Scientist: The target is a DUF3994 domain-containing protein from Bacillus, with this sequence: MKSKKLITLAIPVMLLGGCAMTQGSPKIEESSKAKATEQDKKSTSLKDNEKDIQRIRVLEEDYLQYMLDMEKDLVKRLIFNKDSIKYCQKGSKSREEVLVSIKDYMKVLDKIESIDAPSKYKEDHKEVLKAVSKYRESFEEVEKVFKKTDFSMEADKEVLEKADSKLSEGNRIWIPVFEKLKNESK

The starting design is a 66-residue minibinder: SEDEKIKKEYLKQFKKLIKAMKEAGFPDSELDIYASIALDILDKIDFFNAKIVLNFLEDELEEAQQ

Computed backbone of the complex, before any changes:
Amino acid sequence: MKSKKLITLAIPVMLLGGCAMTQGSPKIEESSKAKATEQDKKSTSLKDNEKDIQRIRVLEEDYLQYMLDMEKDLVKRLIFNKDSIKYCQKGSKSREEVLVSIKDYMKVLDKIESIDAPSKYKEDHKEVLKAVSKYRESFEEVEKVFKKTDFSMEADKEVLEKADSKLSEGNRIWIPVFEKLKNESK
Amino acid sequence: SEDEKIKKEYLKQFKKLIKAMKEAGFPDSELDIYASIALDILDKIDFFNAKIVLNFLEDELEEAQQ
């Protein structure tokens, strides 16, 4: 009973009628334009177990903040993936853009899996990894849809709906663990 | 009916939060993406993703307000 009151109030008033055109664009000066140097890691791509993922050791006092940073990055990648799918289906983004967004999301999952949690948090981290497993299953299904050369409206829609359901299964594990972690840090 | 009540509650929170983000200077192009995704998530009655996205937006707003 406690609290679900956390703030569950929302209404769709917005002109999310979505159709609003947003042009007030911010002419942002590409803040990170210097990525050329970071793109050169061209490891040979054998798919599969050829990637040697180094374990990232995280100290006890850093674990919460490190995991919160991972959550933020993961959610940002999720938002971009959903946007890419929506606009690919509308014809204004390419299938390759969707696949890149999936790859970017999967990289965050890989990073989370590479964390060597301190002993105080080992059990919590095991729960996080169960959620990550569900998230990976979800995005593997999404990837299959966008790698195909044929599109079947009915079959593809059903697969994407199952992928969303799997994502929600992961969230049912993730949310309680992160609430616990946040409460313990107060 | 319970789902509709929870959906209305999330929608109110998203609206309030997006309005606050606009007042904090977030560009409309970014806010439109967030709003569109929030509507899609709630239209599917996906309250777990709704909570995840809402928490993300709250953190973004807090960071922008310092």

Where do they meet?

Colleague: On a mostly helical face of the target. Its V75, I79 and I175 offer hydrophobic surface, among charged and polar residues such as K72, K82, D83, K86 and N171. The binder approaches with its second and third helices and the loop between them. All structures here are models, and the binding effects are predicted by scoring them, not measured.

Scientist: What does the first candidate, D28F in the binder's second helix, do?

Colleague: It is predicted to bind worse than the start. D28 has no consistent contact with the target, and with phenylalanine there the complex has no reliable pose. Lost contacts cannot account for that.

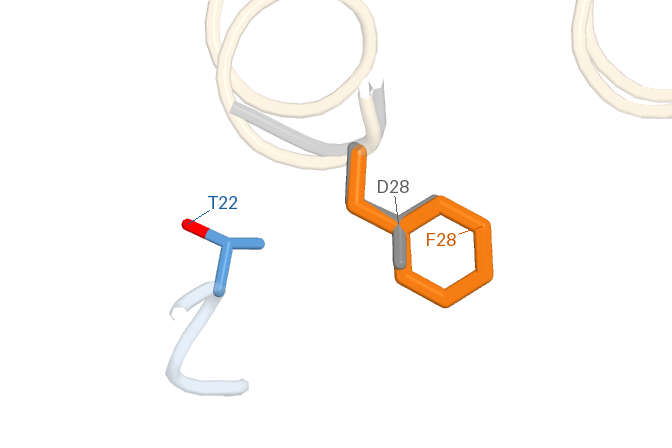
D28F overlaid on the earlier pose near target T22, with the old side chain gray, the new one orange and target residues blue. Each close-up shows one of several predicted models, with close polar atoms joined by dashes; a bond that most other predictions lack is treated as absent in the text.

Scientist: And D28W, at the same position?

Colleague: That is far inferior by the score, again without a trustworthy pose. Both mutations trade a small charged side chain for an aromatic one, so the binder may prefer something polar here, even outside the interface.

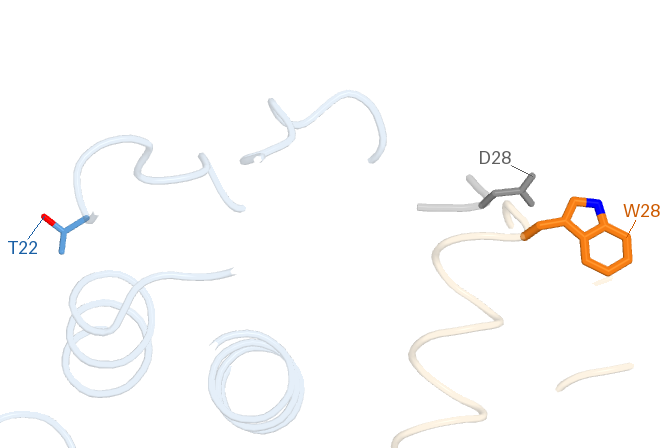
D28W, shown with target T22.

Scientist: What about I37W, further along that helix?

Colleague: Predicted binding is much worse. The binder's I37 rests against target K82, whereas the tryptophan version finds no dependable placement. Its double ring may be too bulky for the space.

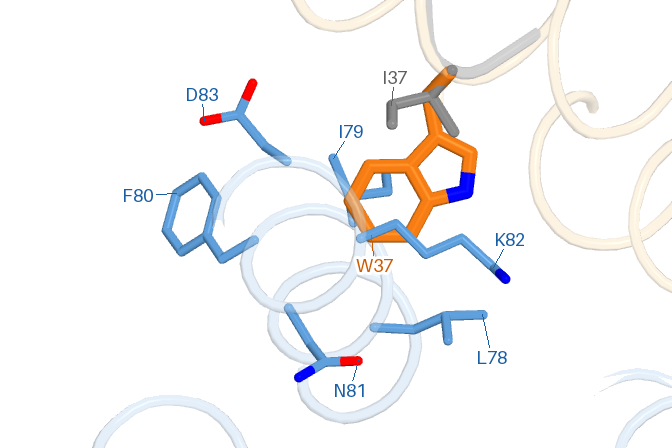
I37W overlaid on the earlier pose, beside target L78 through D83.

Scientist: How does E60L fare, in the third helix?

Colleague: It is inferior by the score. The binder's E60 forms a salt bridge with target K72. Leucine cannot pair with that charge, which plausibly explains why the pose becomes uncertain.

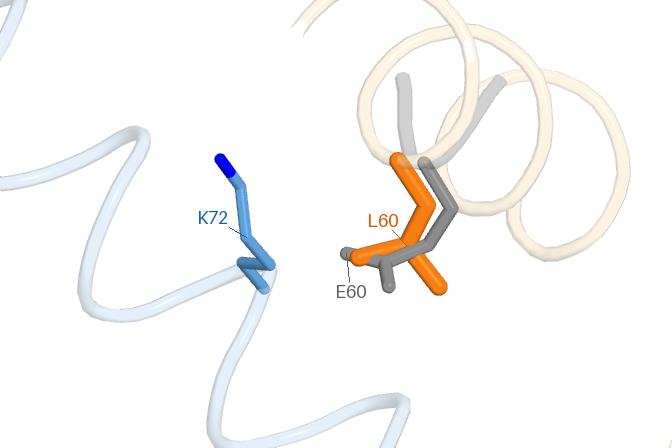
E60L, shown with target K72.

Scientist: And N49Q, near the beginning of that helix?

Colleague: This candidate is predicted to bind far better and becomes the best design so far. The binder's N49 hydrogen-bonds to target N171, while glutamine, one carbon longer, only grazes target L78, K82, L167 and N171. But the binder shifts: its I37 gains packing against target I79 and D83, and its V53 against I79. The benefit probably comes from that new seating more than from the glutamine's own contacts.

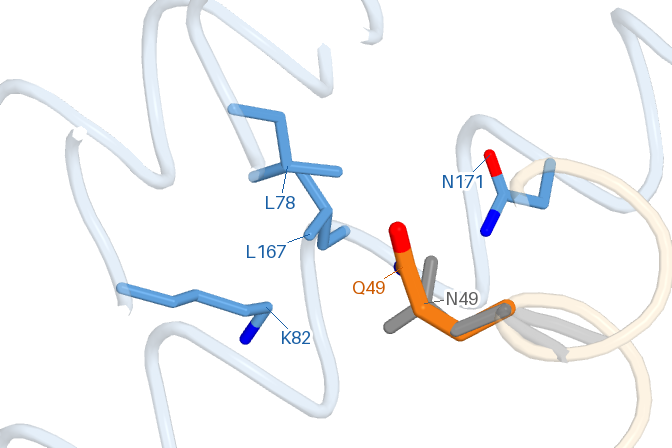
N49Q with the old binder overlaid on the new pose, among target L78, K82, L167 and N171.

Scientist: With Q49 in place, what does D46N do in the binder's loop?

Colleague: By the score it is far inferior to the best design so far. The aspartate hydrogen-bonds to target S168; asparagine merely brushes target N171. The pose moves, and binder V53 comes away from target I79. The two side chains are similar in size, so the charge may matter.

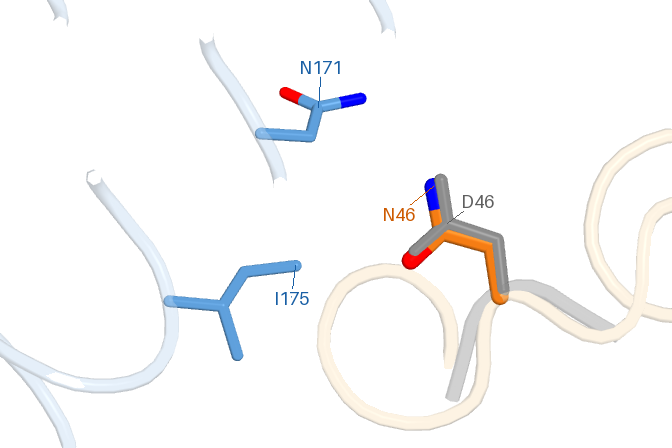
D46N with the old binder overlaid on the new pose, near target N171 and I175.

Scientist: What about D46E, which keeps the charge?

Colleague: It too is predicted to bind much worse. Glutamate retains the hydrogen bond to target S168, but the binder shifts and its F48 loses packing on target R172. Binder D59 also leaves the like-charged target E71, evidently without making up the loss. Taken together, the two mutations suggest that this loop needs both aspartate's charge and its short reach.

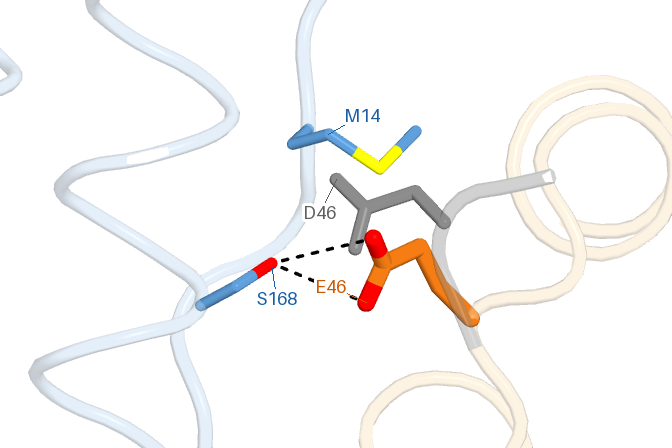
D46E, shown with target M14 and S168.

Scientist: How does K51P come out, in the third helix?

Colleague: Far inferior by the score. The binder's K51 lies against target I175 and forms a salt bridge with target E179. With proline, no convincing pose emerges. Proline lacks the backbone hydrogen that a helix needs, so distortion may matter as much as the lost contacts.

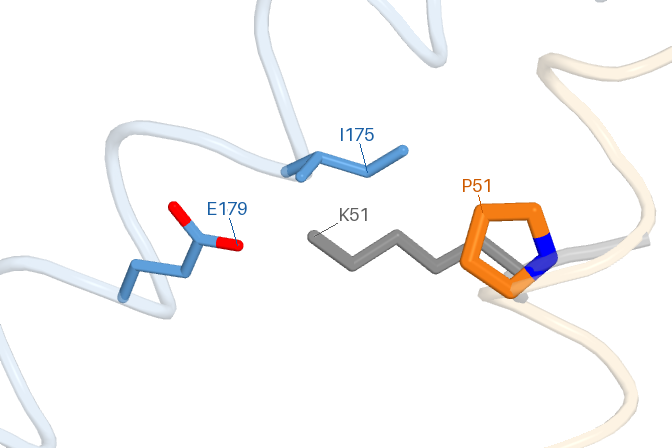
K51P overlaid on the earlier pose, beside target I175 and E179.

Scientist: And E30S, early in the second helix?

Colleague: The prediction is much worse binding, with no settled pose. The binder's E30 makes only glancing contact with target K76, which hardly explains so large a drop. Serine might weaken the helix or remove a useful attraction to that lysine.

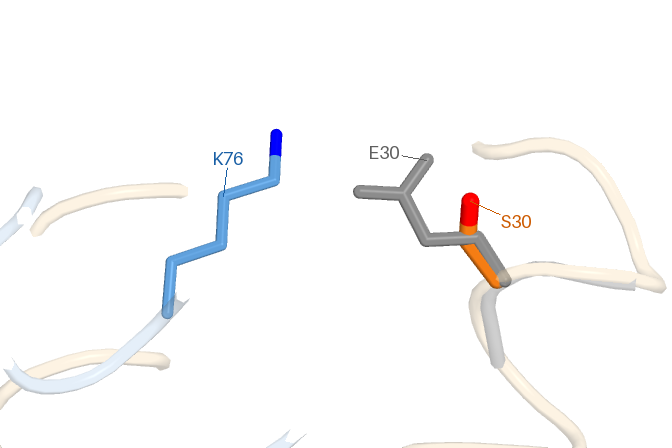
E30S overlaid on the earlier pose, near target K76.

Scientist: What happens with Y34N, a turn later?

Colleague: That candidate is far inferior by the score. The binder's tyrosine packs against target I79, which asparagine scarcely reaches. The pose changes, and binder V53 loses I79 as well. A small polar group seems a poor cover for this hydrophobic residue.

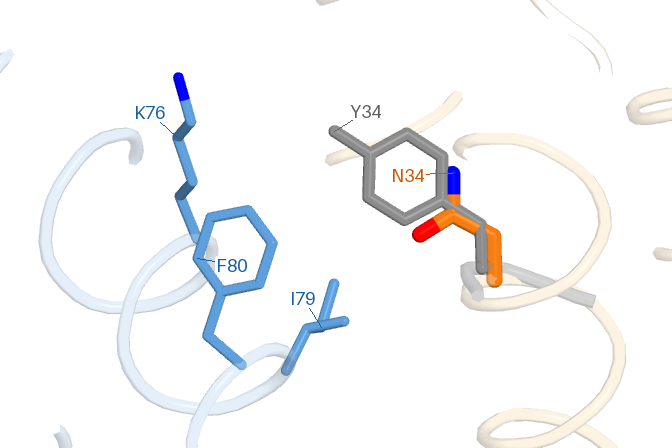
Y34N, shown with target K76, I79 and F80.

Scientist: And D59E, in the third helix?

Colleague: The score is essentially unchanged, so it is not carried forward. The binder's D59 sits near another negative charge, target E71. With glutamate the pose shifts and the side chain has no lasting contact. Escaping that repulsion apparently brings no net gain.

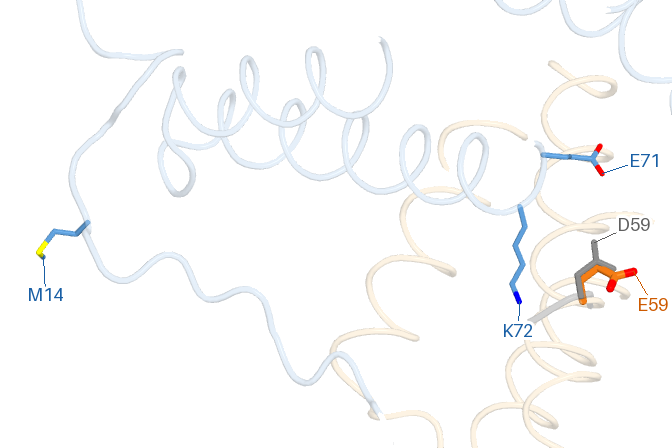
D59E, shown with target M14, E71 and K72.

Scientist: What does the same substitution do in the second helix, as D40E?

Colleague: It is predicted to bind far worse. The binder's D40 both packs against target K86 and forms a salt bridge with it. Glutamate has the same charge yet yields no reliable pose, suggesting that this pairing depends on length.

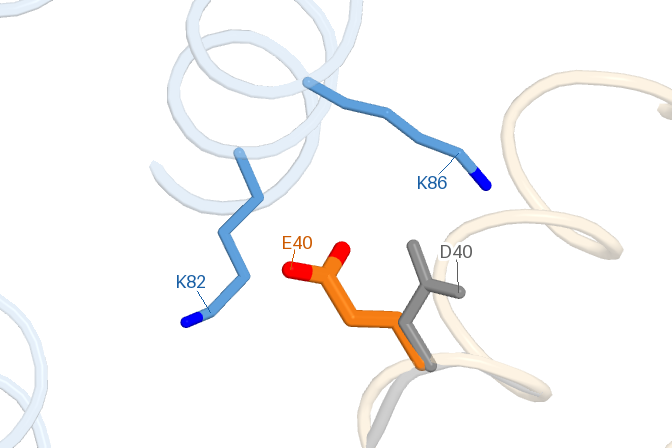
D40E overlaid on the earlier pose, beside target K82 and K86.

Scientist: What about K44D, at the end of that helix?

Colleague: It is superior by the score, making this the best design so far. The binder's K44 forms a salt bridge with target D164, while aspartate has no regular partner, so the contacts do not explain the gain. In the starting design K44 also lies near target K82, and removing a positive charge there might help, but that is a guess.

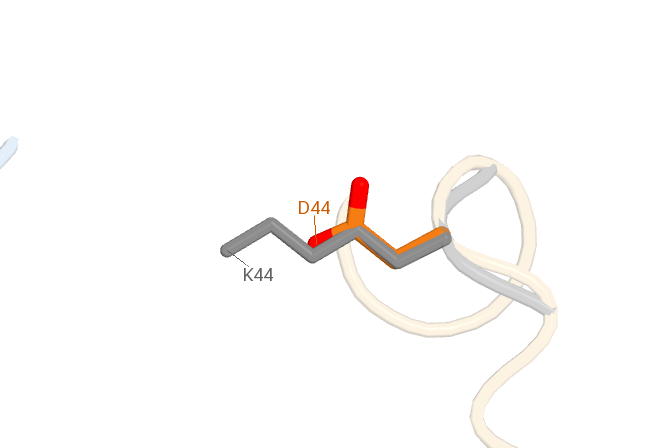
K44D with the old binder overlaid on the new pose, and no target residue close enough to draw.

Scientist: On top of Q49 and D44, how does I52L do in the third helix?

Colleague: Predicted binding is better, and this mutation is kept too. The binder's isoleucine packs against target V75, N171 and I175; leucine keeps only the latter two. Elsewhere, binder I41 gains packing on target K82, and binder Q49 now packs on target L78 and hydrogen-bonds to N171. Two salt bridges disappear, binder E30 with target K76 and binder K51 with target E179. Leucine branches farther from the backbone, which may let its neighbours fit more closely and outweigh those losses.

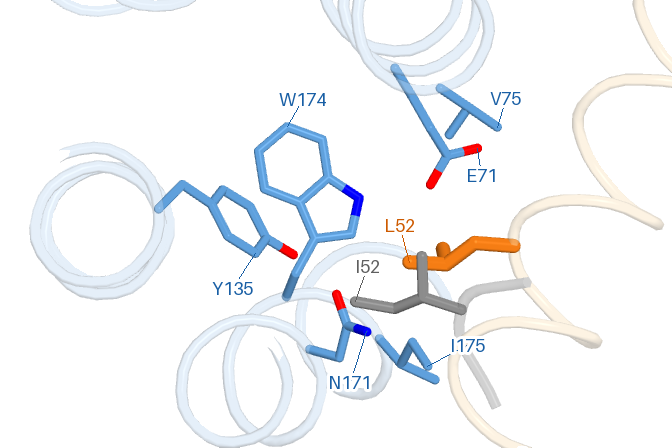
I52L, shown with target residues including V75, N171 and I175.

Scientist: And F56P, one turn along?

Colleague: By the score, it is far inferior to the best design so far. The binder's F56 spans target K72, V75, K76 and I79, and the proline version cannot be placed with confidence. Losing the broad ring and disrupting the helix could both contribute.

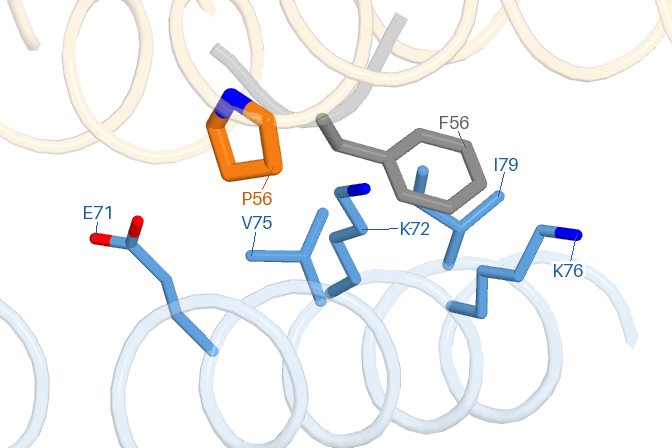
F56P, shown with target E71, K72, V75, K76 and I79.

Scientist: What about I37M, back in the second helix?

Colleague: It is predicted to bind much worse. Isoleucine packs against target I79, K82 and D83, whereas methionine reaches L78, I79 and K82. The pose shifts, and binder I41, Q49 and V53 lose their packing on target K82, L78 and I79, respectively. Together with I37W, this suggests that a compact, branched side chain fits best here.

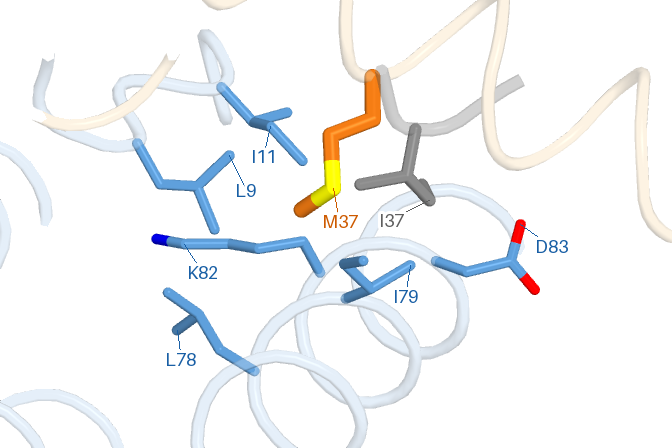
I37M, shown with target residues including L78, I79, K82 and D83.

Scientist: Which design is best overall?

Colleague: The one combining K44D, N49Q and I52L. It is far superior to the start by the score, and its interface is predicted with confidence. Its sequence is: SEDEKIKKEYLKQFKKLIKAMKEAGFPDSELDIYASIALDILDDIDFFQAKLVLNFLEDELEEAQQ

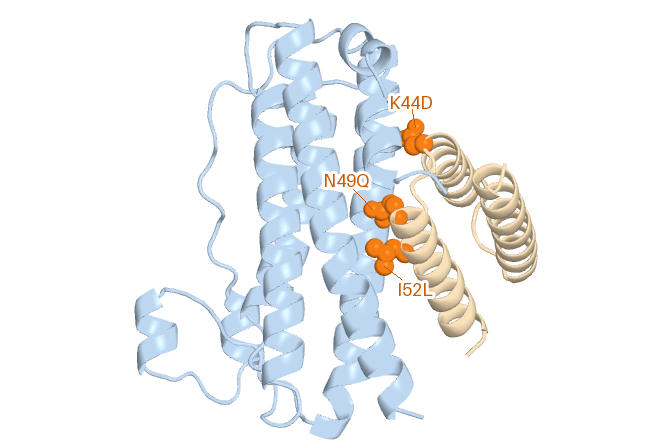
The final complex, with the target pale blue, the binder pale orange and the side chains that differ from the start as orange spheres.

Scientist: So what does this target want from a binder?

Colleague: The predictions favor hydrophobic cover for target I79, supplied by binder Y34, I37, V53 and F56, with aromatic rings at 34 and 56 and a compact isoleucine at 37. Binder F48 and L52 cover target I175, while the longer amide of Q49 reaches target L78 and N171. Binder I33 and I41 extend the packing, though neither is varied here.

Around that core, they favor acidic partners for the target's lysines: a short D40 for K86, and E60 and E63 for K72. Aspartate is also preferred at binder positions 44 and 46, although neither has a steady contact in the final model.

They disfavor proline within the third helix, aromatics at binder position 28, serine at 30, asparagine at 34 or 46, and longer side chains at 37, 40 or 46. Some salt bridges appear dispensable, so a mutation is best judged by how the whole binder sits afterwards.